Substitutions in a nanobody designed against cephalosporin hydroxylase

Target, cephalosporin hydroxylase from Polynucleobacter (possibly a single domain): MIEIGIFNGGSLKMWKDYFGSMATIVGVDINPGCKKYEEPGIEVVIGDQADPKFLQELSKQYPKFAVVIDDGGHRMEQQITTLEGLYAPLRDDGVYLCEDTHTSYMPAFGGGHLKTGTFIEYSKKLIDQLNAFHVEESPSLSKNYFTQATDSIHFYDSVVVIEKKSRIQPNQVVYGNQADFTYVAPSLSGKSP

Starting nanobody: QVQLQESGGGLVQAGDSLRLSCTTSGSSGILIAMGWFRQAPGEEREFGASISIFDRPFYADSVKGRFTISRDNAKNTVYLQMNSLKAEDTAVYYCAAGDTVSRRNEDEFLYWGQGTQVTVSS

Modelled complex:
């Protein structure tokens, strides 16, 4: 697993205890002083979570990680950049967690209610993207990587959790075709009422 | 090896609109971020617009509000809709492709098209 934001190293030890001795725990922080929290089972990588080149190199060094936790700087660009940089490298059955999303409402972190460019406003748009398999024709919404890789988004107080699962276009039997799923969208079931 | 092919350039008058297209092909797998850069004669290549893996757009201040980047992932095609064109928009426009976090800087993009000429007469 990868956790952005080490602070005093307490959460890294908690994760090591939770996941057990066979898990690799990777702590990421921009502060070089965090290297002191390195121990058997806990690796520390120093870098900027808002730097695309760093995130690319991080994902090459630790391929197929199962969990990403962003508990870093909590600024809008940091939260969005980390998600966009680490989501594709995250395992197809992995979990992405962003903590302290309440900073989307705080000017000190670049936030504001309904402000374009905040992590919460960005995350709201992902709701539409999650449903893009059902869009028949729209110039503003079509399926993308997120649509094909994401099972669910969970909004909690100051936390967003995104669960990955490889998805395919739902099939349906409308005109005699075979279907592999349990529902048929009303707009695809043939004649409109 | 990823190949990028631009189309839609040409000669237009100031105030006109133009739509550029860039189609990706190759065996290197899924491209994540796409962008448009431009280079006027005698100038350095500059950022125009880009679009992230989750379709978040970025624009240079000089084009914001006039240009719109979008893409159709089913067609492996990125578009640049250029409205209210000005003489200073005259340039060769390059399509670029990058990875998960390629955004505004030229060195973040890994693959480049050949460029398409856009000329705006006043």
């Amino acid at each position: 697993m990868i956790e952005i934001g080490i602070f005093n190293g307490g959460s890294l030890k908690m994760w090591k205890d939770y996941f057990g001795s066979m898990a690799t725990i990777v702590g990421v922080d921009i502060n070089p002083g965090c290297k002191k929290y390195e121990e058997p089972g806990i690796e520390v990588v120093i870098g900027d979570q808002a730097d695309p080149k760093f995130l690319q190199e991080l994902s090459k060094q630790y391929p197929k990680f199962a969990v990403v936790i962003d508990d870093g700087g909590h600024r809008m660009e940091q939260q969005i950049t980390t998600l966009e940089g680490l989501y594709a490298p995250l395992r197809d059955d992995g979990v992405y967690l962003c903590e302290d999303t309440h900073t989307s409402y705080m000017p000190a972190f670049g936030g504001g209610h309904l402000k374009t460019g905040t992590f919460i406003e960005y995350s709201k748009k992902l709701i539409d993207q999650l449903n893009a398999f059902h869009v028949e024709e729209s110039p503003s919404l079509s399926k993308n990587y997120f649509t094909q890789a994401t099972d669910s988004i969970h909004f909690y107080d100051s936390v967003v959790v995104i669960e990955k699962k490889s998805r395919i276009q739902p099939n349906q039997v409308v005109y005699g075709n075979q279907a592999d799923f349990t529902y048929v969208a009303p707009s695809l079931s043939g004649k409109s009422p | 090896q990823v190949q990028l092919q631009e189309s839609g350039g040409g000669l237009v008058q100031a105030g006109d609109s133009l739509r550029l297209s860039c189609t990706t092909s190759g065996s290197s797998g899924i491209l994540i971020a796409m962008g448009w850069f431009r280079q006027a004669p005698g100038e350095e290549r500059e950022f125009g617009a880009s679009i992230s893996i989750f379709d978040r757009p970025f624009y240079a201040d000089s084009v914001k509000g006039r240009f719109t980047i979008s893409r159709d992932n089913a067609k492996n095609t990125v578009y640049l809709q250029m409205n209210s064109l000005k003489a200073e928009d005259t340039a060769v426009y390059y399509c670029a492709a990058g990875d998960t976090v390629s955004r505004r800087n030229e060195d973040e993009f890994l693959y480049w098209g050949q460029g398409t000429q856009v000329t705006v007469s006043s």

The site is mostly helical, taking in target P52–Q56, E77–Y87, Y122 and Y145–F146, with loop residues such as A88 and N144 alongside. In the starting nanobody's CDR2, F54 sits among target L83, E84, Y87, Y122 and F146, S52 hydrogen-bonds to target E84, and R56 pairs with target E77 and E84. In CDR3, R103 pairs with the same glutamates, D99 hydrogen-bonds to target Q56, and D107 pairs with target K53.

All structures and binding effects here are computed, not measured. Numbering is sequential along each chain and follows no antibody scheme. Every substitution is in the nanobody, and each mutant is built on and compared with the incumbent, the best design so far.

Mutant 1. V101→P, in CDR3, is expected to enhance affinity. Valine touches only target P52, whereas proline also lies against T81, E84 and G85. Binder T100 gains contact with target P52 and Q56, and binder I30 with A88. Broader packing, including the exposed helix surface at G85, plausibly outweighs the loss of the binder's R103 and D107 salt bridges to target E84 and K53. This mutant becomes the incumbent.

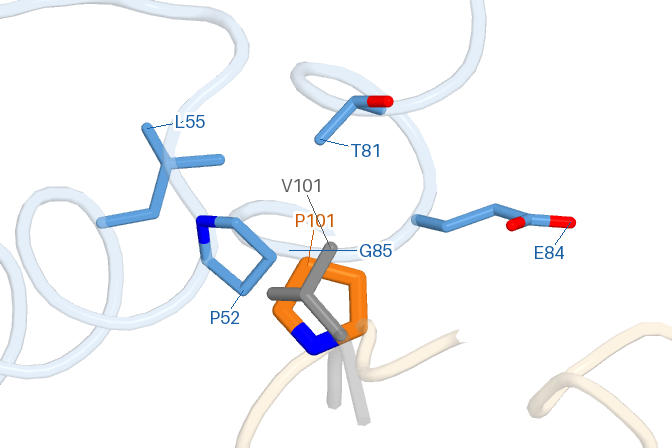
V101→P beside target P52, T81, E84 and G85, with the old side chain gray, the new one orange and target residues blue. Throughout, dashed lines are the polar contacts of just the one model drawn; the text goes by what most predictions agree on, which may be fewer bonds.

Mutant 2. R56→I, in CDR2, leaves predicted binding about the same. Arginine pairs with target E84 and rests on I80 and Y122; isoleucine keeps Y122 and reaches K125 and L126 instead. Binder S52 moves its hydrogen bond from target E84 to Y122. Nonpolar contact appears to compensate for the missing salt bridge, but with no net gain R56 stays.

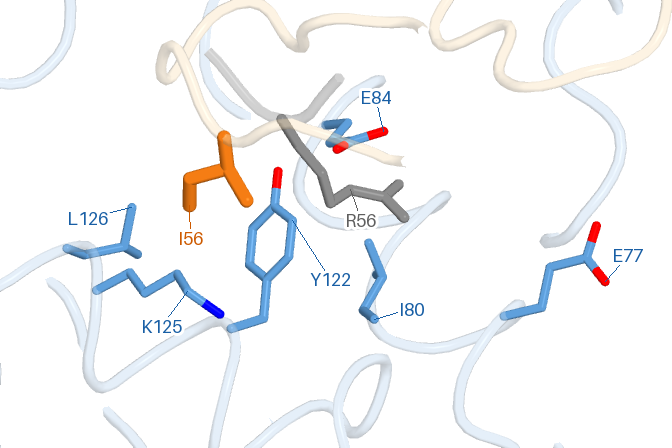
R56→I with target E77, I80, E84, Y122, K125 and L126.

Mutant 3. R56→K is predicted to impair binding severely. The model finds no reliable placement for the nanobody, so there are no new contacts to compare with arginine's. Keeping the positive charge is evidently not enough. Lysine has neither arginine's flat guanidinium nor isoleucine's branched nonpolar shape, and may fit poorly against target Y122. It is dropped.

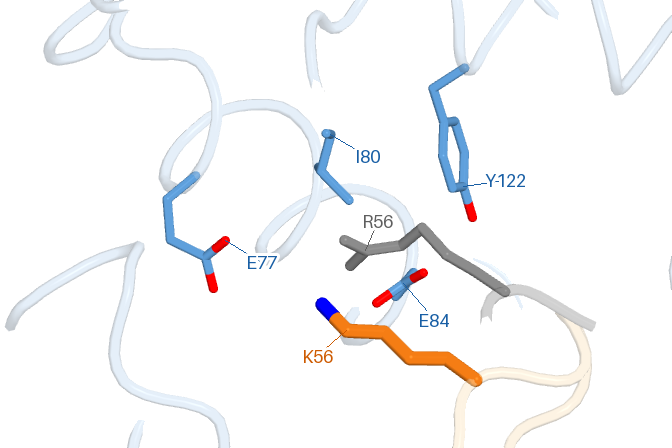
R56→K with target E77, I80, E84 and Y122.

Mutant 4. F54→Y + D55→T + R56→K, all in CDR2, is expected to be a much weaker binder. Its docking is uncertain. In the incumbent, F54 fills a hydrophobic patch of target L83, Y87, L126 and F146, and D55 hydrogen-bonds to target N144. Lysine at 56 already produces a large predicted loss alone, so the other substitutions cannot be judged. None is kept.

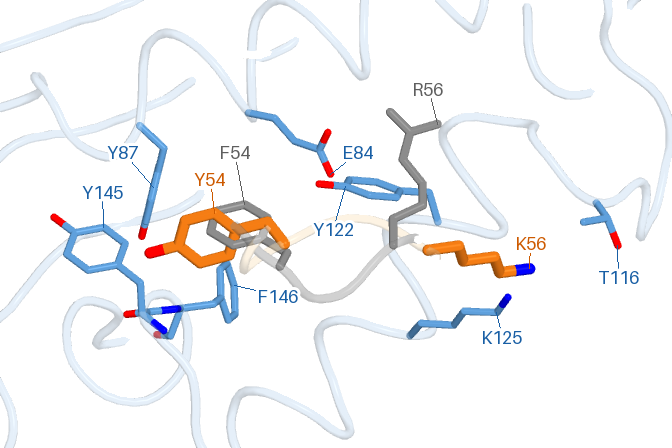
F54→Y and R56→K, laid onto the earlier design's pose, near target E84, Y87, Y122 and F146.

Mutant 5. P101→M scores level with the incumbent. Methionine keeps target P52 and G85 but gives up T81 and E84, while binder F54 and R56 pick up packing on E84. The proline ring thus seems dispensable if another nonpolar side chain spans P52 and G85. P101 is retained.

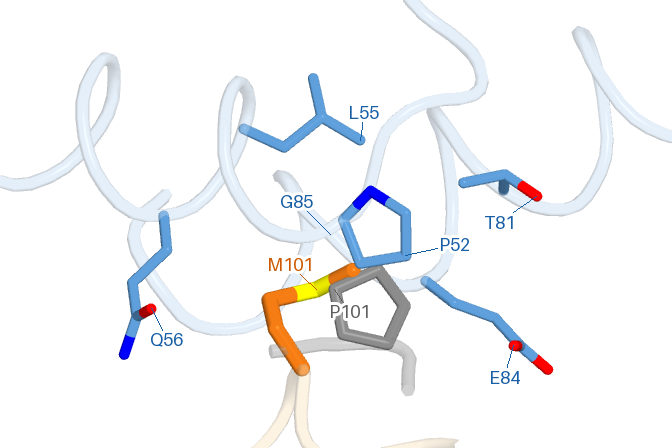
P101→M with target P52, T81, E84 and G85.

Mutant 6. T100→P, in CDR3, is predicted to improve binding. Threonine rests on target P52 and Q56, whereas proline only grazes Q56, E84, G85 and A88. Elsewhere, binder L31 gains target Y145 and binder F54 and R56 settle against E84, but similar shifts bring no benefit in mutant 5. The contacts therefore explain little; consecutive prolines may hold CDR3 in a suitable shape. The incumbent now carries P100 and P101.

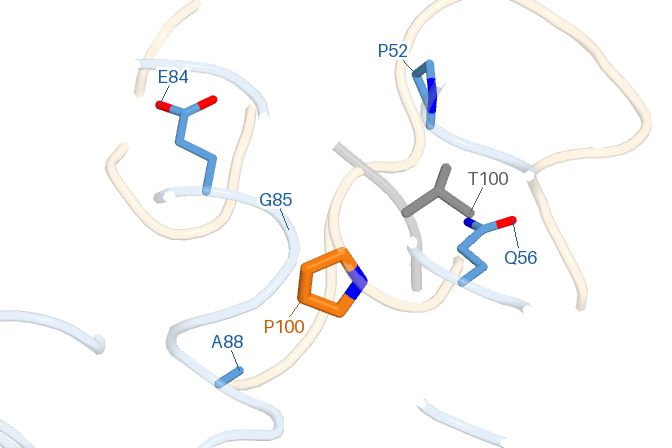
T100→P with target P52, Q56, E84, G85 and A88.

Mutant 7. R56→Y is expected to reduce affinity. In this incumbent, arginine pairs with both target E77 and E84 and lies against I80 and Y122. Tyrosine keeps Y122 and hydrogen-bonds to the target backbone at G117. Binder F58 and R104 take up contact with E84 and E77, apparently without making up the difference. Tyrosine also lacks the K125 and L126 packing seen with isoleucine. R56 remains.

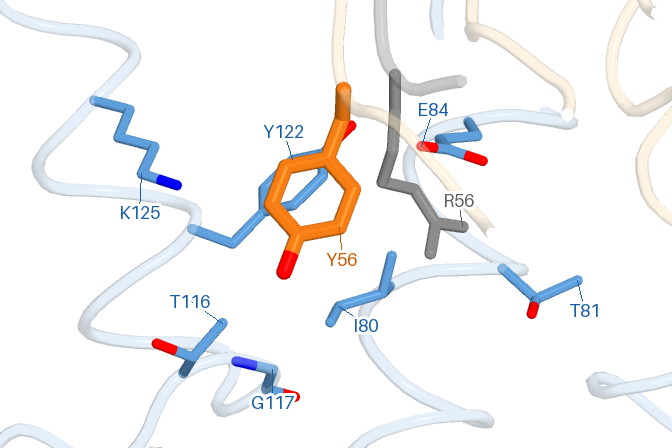
R56→Y with target I80, E84, G117 and Y122.

Mutant 8. E108→K, in CDR3, is far less likely to bind, by the model. The glutamate lies against target P52 and makes a backbone hydrogen bond to Q56, while the mutant has no dependable bound structure. Repulsion from nearby target K53 is one possible cause, though no contact confirms it. E108 is kept.

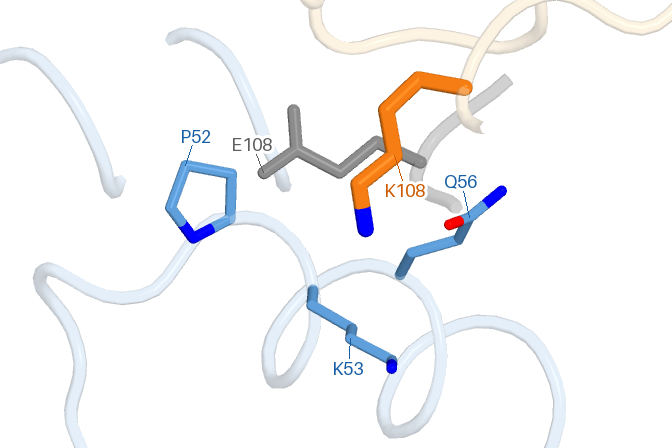
E108→K with target P52, K53 and Q56.

Mutant 9. P100→Y scores far below the incumbent. Tyrosine makes more direct contact than proline, hydrogen-bonding to target S59 and covering G85, A88 and P89. However, binder D99 and S102 lose their hydrogen bonds to target Q56, and binder P101 leaves L55. The bulky ring probably displaces the loop, at a cost its own contacts cannot repay. Proline stays.

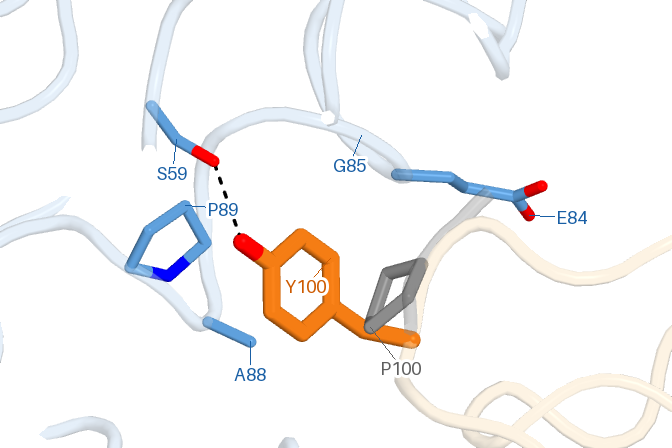
P100→Y with target S59, G85, A88 and P89.

Mutant 10. S52→T + F54→W + P101→K is expected to reduce affinity sharply. No credible complex emerges. The substitutions add bulk at the serine that bonds to target E84, enlarge the ring in the hydrophobic patch, and put a charge where proline meets target P52, L55 and G85. Any of these could be responsible, and all are discarded.

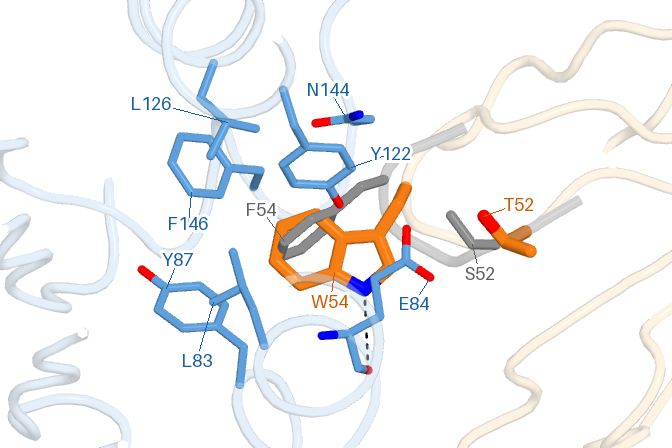
F54→W and S52→T with target L83, E84, Y87, Y122 and F146.

Mutant 11. I32→L + F54→L + E108→L is predicted to bind much more weakly. Position 32, in CDR1, has no persistent target contact with either side chain. L54 keeps target E84 and F146 but loses L83, Y87 and Y122, and L108 trades target P52 and Q56 for K53. Binder R56 also loses its salt bridge to target E84. An underfilled hydrophobic patch is a reasonable suspect, but is not isolated here. The incumbent stands.

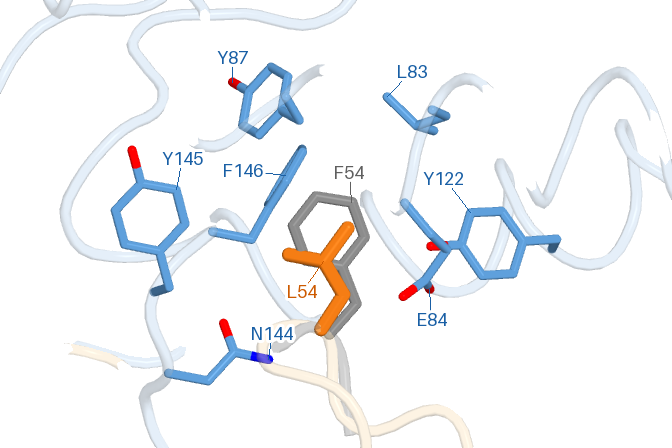
F54→L with target L83, E84, Y87, Y122 and F146.

Mutant 12. D99→G, in CDR3, scores well below the incumbent, a large drop. The model cannot place it with confidence. Aspartate bonds to target Q56 through the backbone, which glycine could also do in principle, so added loop flexibility is the likelier explanation. The substitution is not kept.

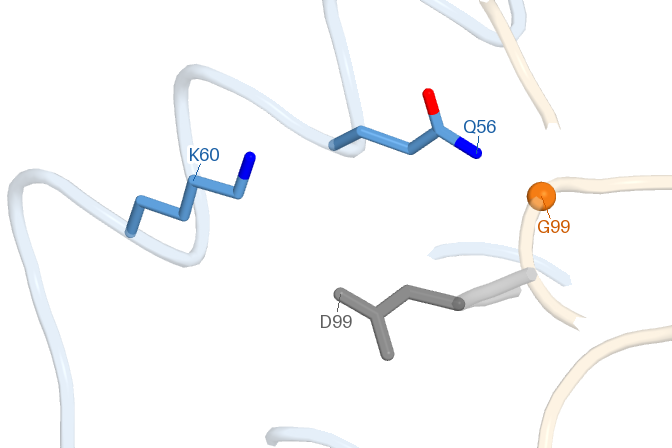
D99→G, laid onto the earlier design's pose, near target Q56 and K60.

Mutant 13. L31→R + D99→S + P101→E is predicted to impair binding greatly. R31 keeps leucine's contact with target Y145, and S99 still hydrogen-bonds to Q56. E101 holds target P52 and bonds to the Q56 backbone, but leaves L55 and G85. Binder S102 loses its bond to target Q56, and binder E108 leaves P52. A charge may suit position 101 poorly, although the three effects cannot be separated. None carries forward.

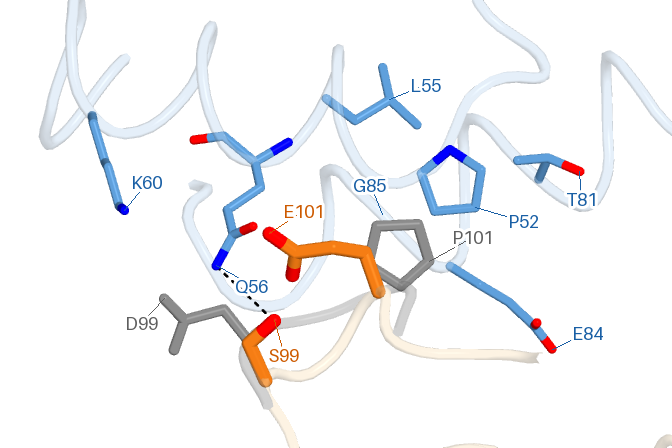
P101→E and D99→S with target P52, L55, Q56 and G85.

Mutant 14. I32→L + D99→T + S102→G is expected to be a stronger binder. L32 stays clear of the target. T99 keeps the backbone hydrogen bond to target Q56 and also bonds to it through the side chain, while G102 gives up serine's bond and only brushes Q56. At target N144, packing passes from binder N73 to I30. Threonine may take over the role of S102, but no single substitution can be credited. All three enter the incumbent.

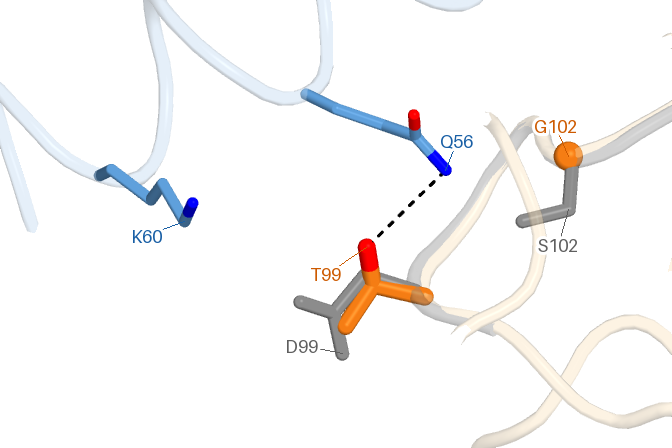
D99→T and S102→G with target Q56 and K60.

Mutant 15. P57→T, in CDR2, makes no appreciable difference to predicted affinity. Neither side chain holds a lasting contact with the target, which fits a tolerant position, although binder F54 slips off target Y122. P57 is retained.

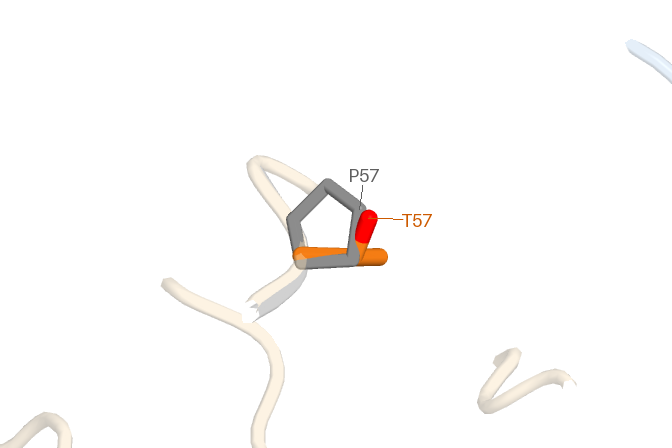
P57→T, with no target residue close enough to be drawn.

The best design is mutant 14, carrying I32→L + D99→T + T100→P + V101→P + S102→G. It is predicted to bind far better than the starting nanobody, and its interface is modelled with confidence.

Final nanobody: QVQLQESGGGLVQAGDSLRLSCTTSGSSGILLAMGWFRQAPGEEREFGASISIFDRPFYADSVKGRFTISRDNAKNTVYLQMNSLKAEDTAVYYCAAGTPPGRRNEDEFLYWGQGTQVTVSS

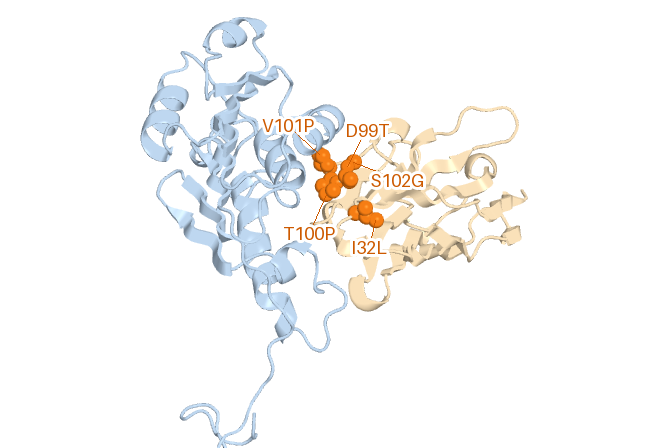
The final complex, with the target pale blue, the nanobody pale orange and side chains that differ from the start as orange spheres.

The predictions favor a binder that covers the target's hydrophobic patch while meeting the glutamates beside it. In CDR2, F54 occupies target L83, Y87, Y122 and F146, though its replacements are tested only in combinations. Binder S52 bonds to target E84, and R56 pairs with E77 and E84, with isoleucine a comparable alternative in an earlier background. Binder R103 also pairs with target E77, while I30, L31 and I53 cover target Y145 and D55 bonds to N144.

In CDR3, the predictions favor proline at 100 and a nonpolar residue, proline or methionine, at 101 against target P52 and G85. They also favor keeping hydrogen bonds to target Q56, supplied in the final design by T99 and the backbone of E108. The substitutions to avoid, by the model, are lysine or tyrosine at 56, glycine at 99, tyrosine at 100 and lysine at 108. Charged residues at 101 are suspect, on the weaker evidence of combined substitutions.